Student: The target is a repeat domain-containing protein from Actinomycetes.

Target sequence: MTAKRADFDGDGRAEIPVVSPWGLGILEYSGGTLTAPAMQPNGTRFGGWLLNTADNRFDALGDLDGDGRDEILVSSPWGVGVLEQAGSTFGCPMLAPNGTRFGGWLLNTADNRFGPVGDFDGDGRDEILVTSPWGIGILKL

Starting binder: KYAIVILLVFLKNSPGMTIEEMIEKLKKAYKALKEALDEAEEEAESEEEFKKLVEEAKKKVAKKFGIDPSNISVEIRV

All structures here are models, and every effect on binding is predicted from them rather than measured.

The first variant changes the binder's V to K at position 9 and Y to F at position 30. V9 pairs backbones with target I136, while Y30 hydrogen-bonds to target E127 and touches D121, I138 and K140. Is it correct that this outperforms the starting design, our parent?

Tutor: No, it is predicted to underperform, and no reliable binding arrangement emerges. Adding charge to the strand or losing the tyrosine hydroxyl could each be responsible.

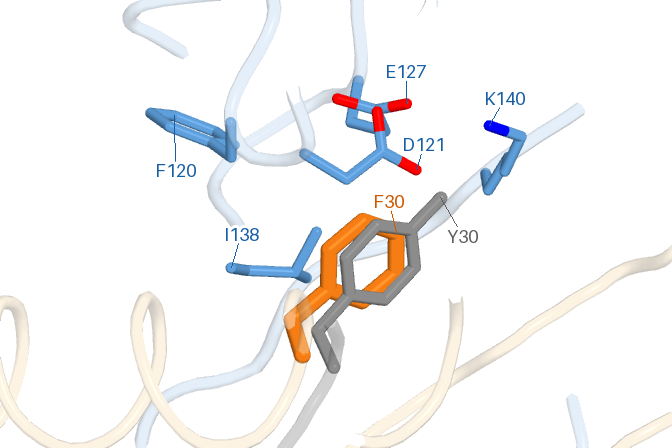
Y to F at position 30 near target D121, E127 and I138, with the old side chain gray, the new one orange and target residues blue. Only one of the repeated predictions is pictured each time, with dashes for its possible hydrogen bonds; the text goes by what most predictions agree on, which may be fewer bonds.

Student: Next come L to F at position 26 and S to K at position 70. L26 rests against target I136, G137 and I138; S70 has a backbone hydrogen bond to target G104. How does predicted affinity change?

Tutor: It falls, and the binder's placement is again uncertain. Either larger side chain might crowd the interface.

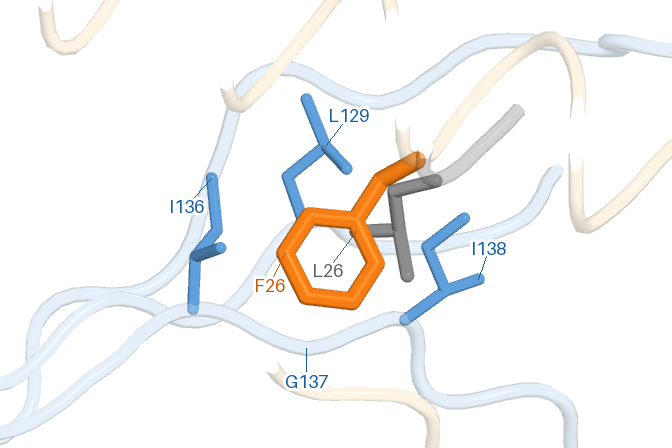
L to F at position 26, near target I136, G137 and I138.

Student: L7 pairs backbones with target I138. Is weaker binding predicted for L to F at position 7?

Tutor: No, comparable binding is expected. The ring reaches a hydrophobic patch including target F102, W105, V130 and L139, but the backbone bond disappears, perhaps offsetting that gain.

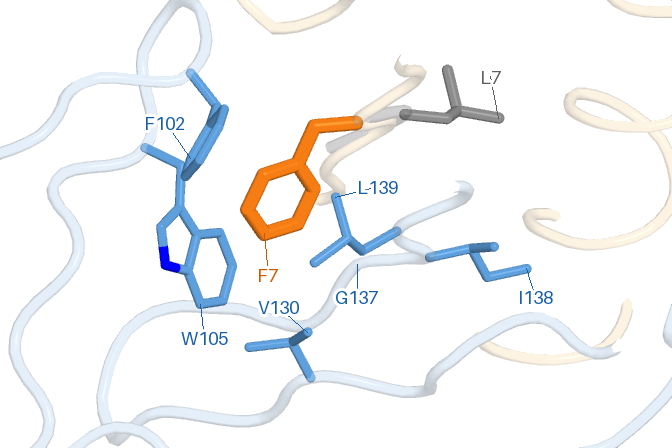
L to F at position 7 near target F102, W105 and L139, with the old binder overlaid on the new pose.

Student: L11 leans on target I136. Does L to S at position 11 hurt?

Tutor: No, predicted binding is essentially unchanged. Serine makes no lasting contact, and binder I4 and F10 let go of target L141 and W134, respectively. These contacts seem dispensable in this arrangement.

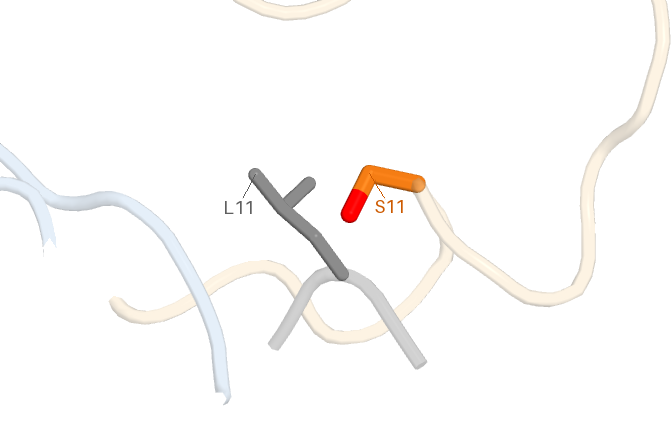
L to S at position 11, with the old binder overlaid on the new pose.

Student: What is the impact of K to R at position 27 with I to V at position 72? K27 lies against target F120; I72 has no consistent target contact.

Tutor: Negligible, the models suggest. Arginine offers F120 a similarly long side chain, and V72 stays uninvolved.

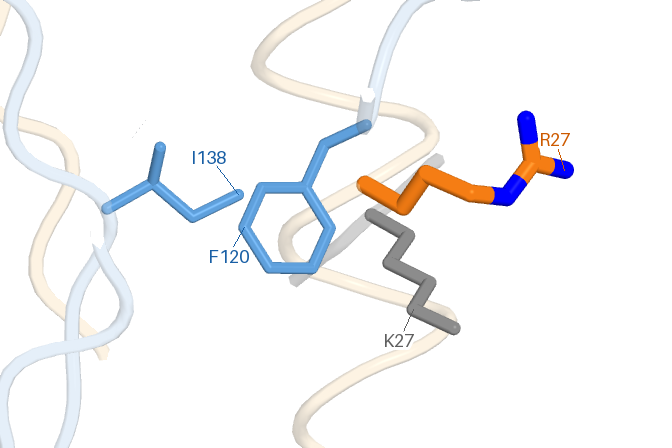
K to R at position 27, near target F120 and I138.

Student: L11 and M22 both touch target I136. True or false: L to Q at position 11 with M to R at position 22 would outperform the parent.

Tutor: False, a tie is predicted. Q11 only grazes target W134, and R22 grazes I136, so neither original hydrophobic contact appears essential here.

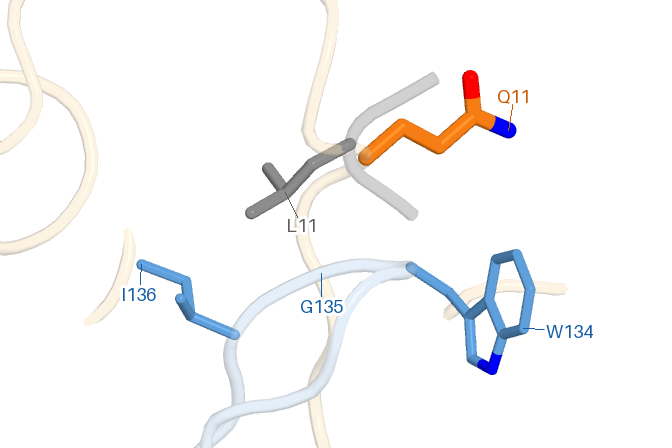
L to Q at position 11, near target W134, G135 and I136.

Student: Now V to I at position 9 and K to R at position 31. V9 pairs with target I136, and K31 touches target D121. Is it correct that this variant beats the parent?

Tutor: Correct, by a large predicted margin, and it becomes the parent. R31 keeps the D121 contact and hydrogen-bonds to target F120's backbone. The binder's first strand also slides two residues along its partner: L7 now pairs with target K140, I9 with I138 and L11 with I136. The new pairing may fit better, but neither mutation can take sole credit.

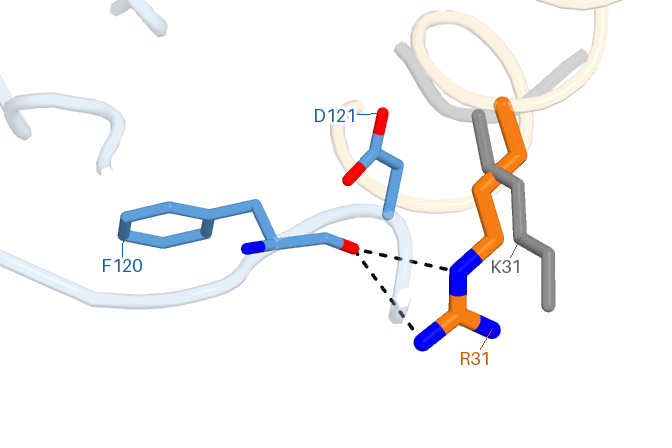
K to R at position 31, near target F120 and D121.

Student: In this parent, F10 sits against target G104, W105 and W134. What does F to V at position 10 do to predicted affinity?

Tutor: It falls sharply. Valine retains only W105. A short, branched side chain probably cannot cover the surface that a flat ring does.

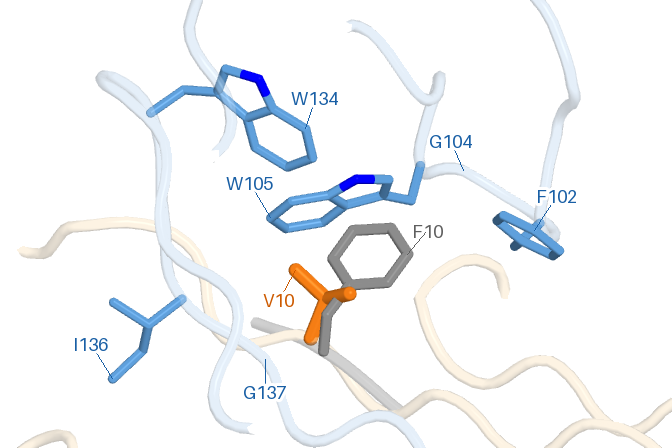
F to V at position 10, near target G104, W105 and W134.

Student: Consider N to S at position 13 and S to G at position 70. N13 hydrogen-bonds to the backbones of target P133 and W134 and lies against W134; S70 bonds to target G104. Is weaker binding expected?

Tutor: No, similar binding is expected. S13 loses the P133 bond and the packing, but the backbone links to W134 and G104 survive, and those need no particular side chain.

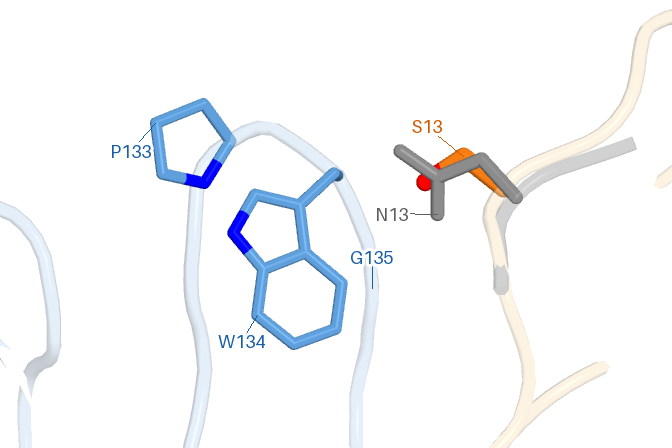
N to S at position 13, near target P133 and W134.

Student: I6 contacts target F102 and L141, and I23 contacts target I136. Does I to V at position 6 with I to S at position 23 hurt?

Tutor: No, modelled binding stays about level. Valine keeps both partners. Serine only brushes I136, but binder I19 now packs there, possibly compensating.

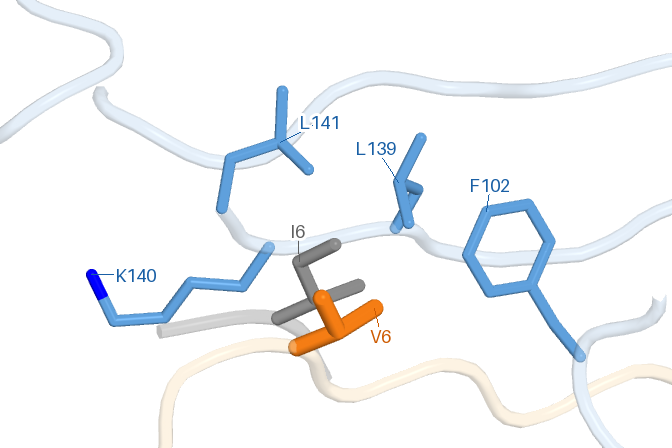
I to V at position 6, near target F102 and L141.

Student: L8 nestles among target F102, W105 and L139. How would you describe the impact of L to N at position 8?

Tutor: Strongly negative, by prediction. Asparagine keeps L139 and hydrogen-bonds to target K140's backbone, but leaves both aromatics. Binder I6 and S73 lose F102 too. One hydrogen bond seems a poor exchange for filling this hydrophobic patch.

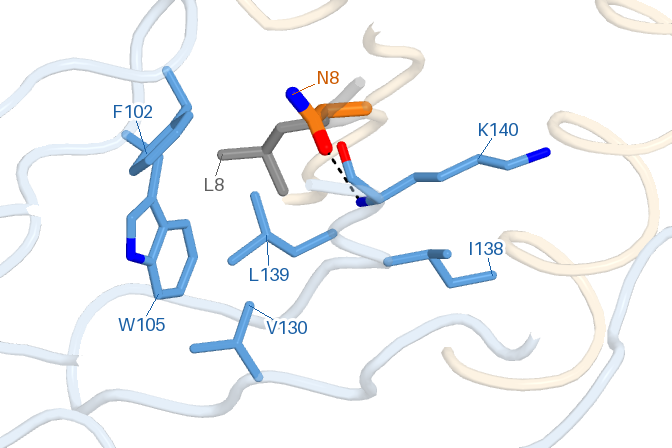
L to N at position 8, near target F102, W105, L139 and K140.

Student: V5 skims target K140 and L141, and K12 skims target W134 and G135. True or false: V to H at position 5 with K to A at position 12 would outperform the parent.

Tutor: False, it is predicted to underperform. Both replacements make the same faint contacts, which leaves the decline unexplained.

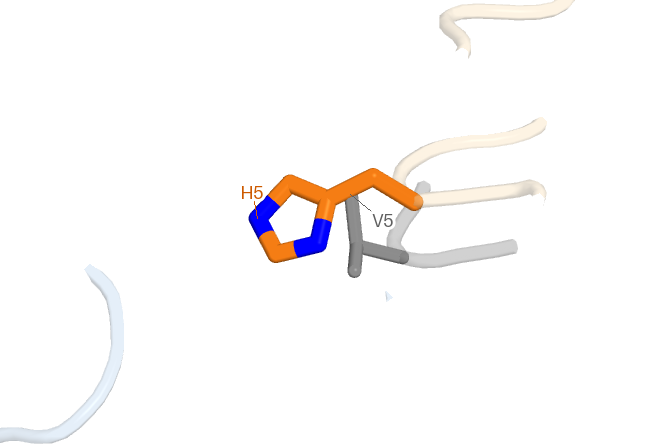
V to H at position 5.

Student: Take F to H at position 10 and I to R at position 23. F10 covers target G104, W105 and W134, and I23 meets I136. Is it correct that this outperforms the parent?

Tutor: No, predicted performance is on par. H10 keeps G104 and W105 without W134, while R23 lightly touches target L129 and I136. Given the valine result, a flat ring over G104 and W105 may be what counts.

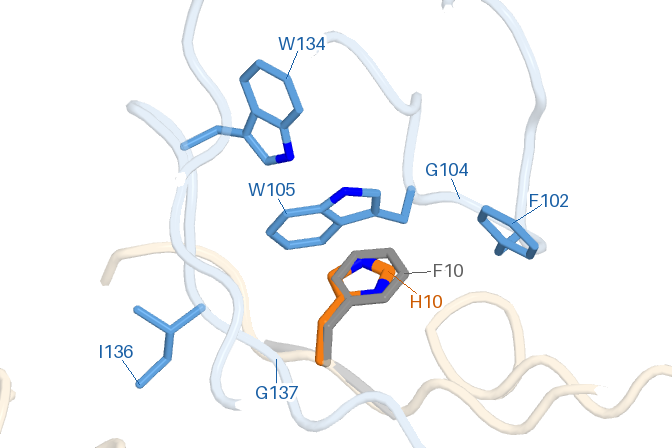
F to H at position 10, near target G104, W105 and W134.

Student: Describe the change in predicted affinity from I to Y at position 6 with I to V at position 9. I6 touches target F102 and L141; I9 pairs with target I138.

Tutor: It holds steady. Tyrosine adds target L139, and V9 still pairs with I138. The shifted strand therefore appears not to require isoleucine at position 9, at least alongside Y6.

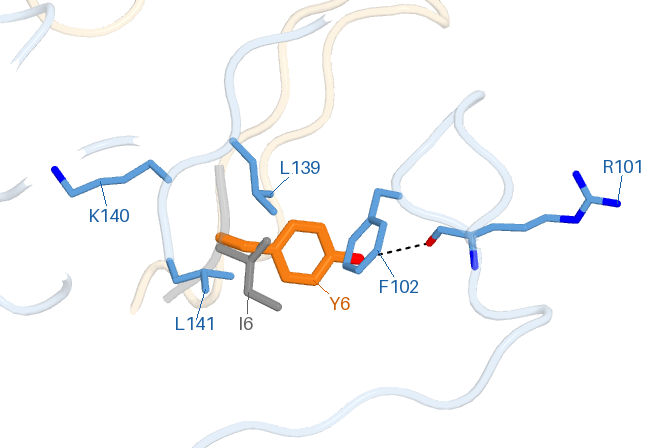
I to Y at position 6, near target F102, L139 and L141.

Student: L11 now pairs backbones with target I136. Is weaker binding predicted for L to G at position 11?

Tutor: Yes, much weaker binding is predicted. Glycine loses that contact and the binder shifts, separating L7 from target K140, and I6 and L8 from target F102. Its flexibility probably loosens the strand. The tolerated serine and glutamine both have side chains, and belong to the earlier pairing.

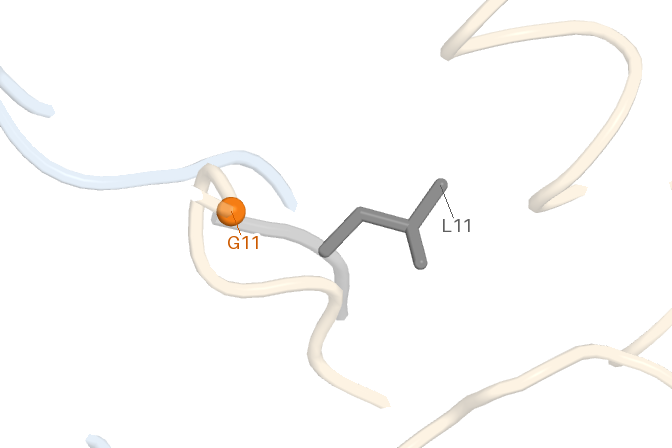
L to G at position 11, with the old binder overlaid on the new pose.

Student: Does L to I at position 11 with I to V at position 19 hurt? L11 has that backbone bond to target I136, which I19 just brushes.

Tutor: No, computed binding is essentially unchanged. Isoleucine suits strands and preserves the bond, while V19 gives up only a marginal contact.

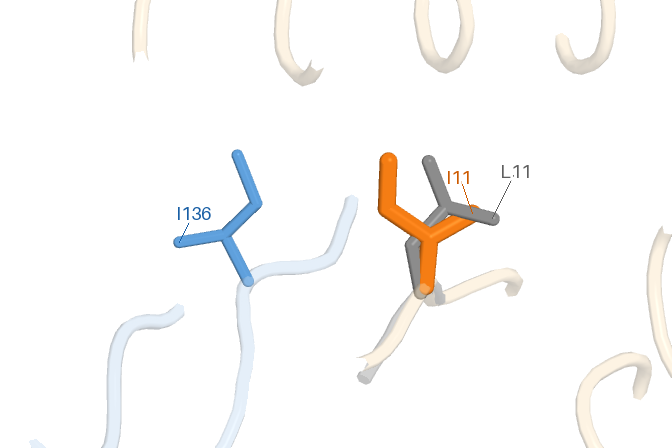
L to I at position 11, near target I136.

Student: I6 rests on target F102 and L141. What is the impact of I to R at position 6?

Tutor: Positive, according to the prediction, and this variant becomes the parent. Arginine keeps both contacts and hydrogen-bonds to target L95's backbone, while binder L8 gains target G137 and I138. Its long stem likely preserves the packing as its tip makes a bond not seen with valine or tyrosine.

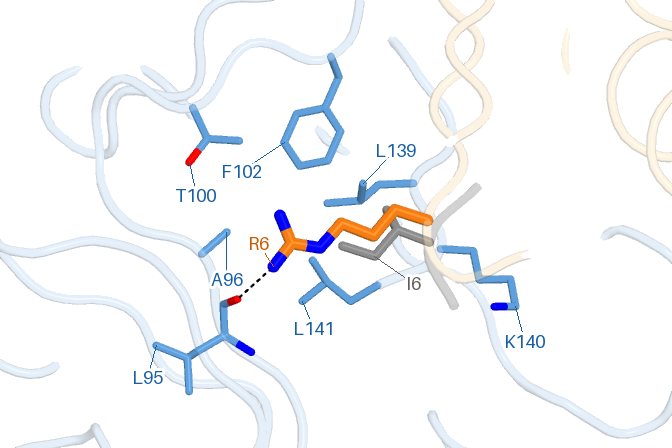
I to R at position 6, near target L95, F102 and L141.

Student: F10 still lies on target G104, W105 and W134. True or false: F to Q at position 10 would outperform the parent.

Tutor: False, it is predicted to do far worse. Glutamine holds only W105; R6 loses its L95 bond, and L8 its added contacts. Like valine, it lacks a ring and misses G104, supporting the idea that shape matters here.

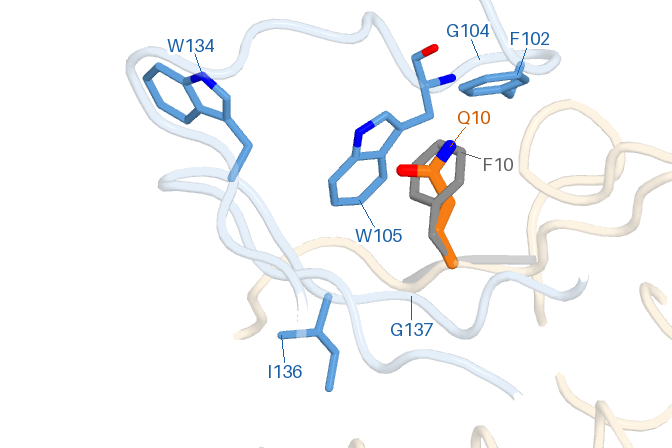
F to Q at position 10, near target G104, W105 and W134.

Student: Which design is best overall?

Tutor: The one carrying I to R at position 6, V to I at position 9 and K to R at position 31. It is predicted to bind far better than the start, with a confidently modelled interface.

Final binder: KYAIVRLLIFLKNSPGMTIEEMIEKLKKAYRALKEALDEAEEEAESEEEFKKLVEEAKKKVAKKFGIDPSNISVEIRV

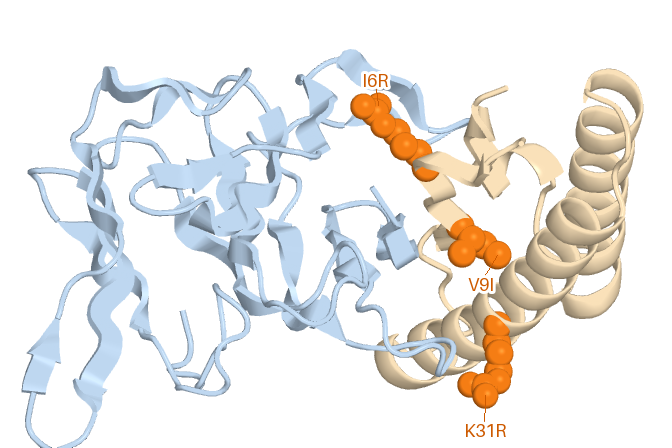
The final complex, with the target pale blue, the binder pale orange and side chains that differ from the start as orange spheres.

Student: What does this target want from a binder?

Tutor: The predictions favor a strand whose positions 7, 9 and 11 pair with target K140, I138 and I136. Between them, position 8 needs a hydrophobic side chain against target F102, W105 and L139, and position 10 a flat ring over G104 and W105. Arginine at position 6 combines packing with a bond to target L95.

On the binder's helix, the favored design has L26 against target I136 through I138, Y30 bonded to E127 and R31 beside D121, though their individual contributions remain unresolved. Positions 13, 23 and 70 appear to tolerate small residues.

The predictions argue against asparagine at position 8, valine or glutamine at position 10, and glycine at position 11. They also disfavor the pairs K9 with F30, F26 with K70, and H5 with A12, without showing which member is responsible.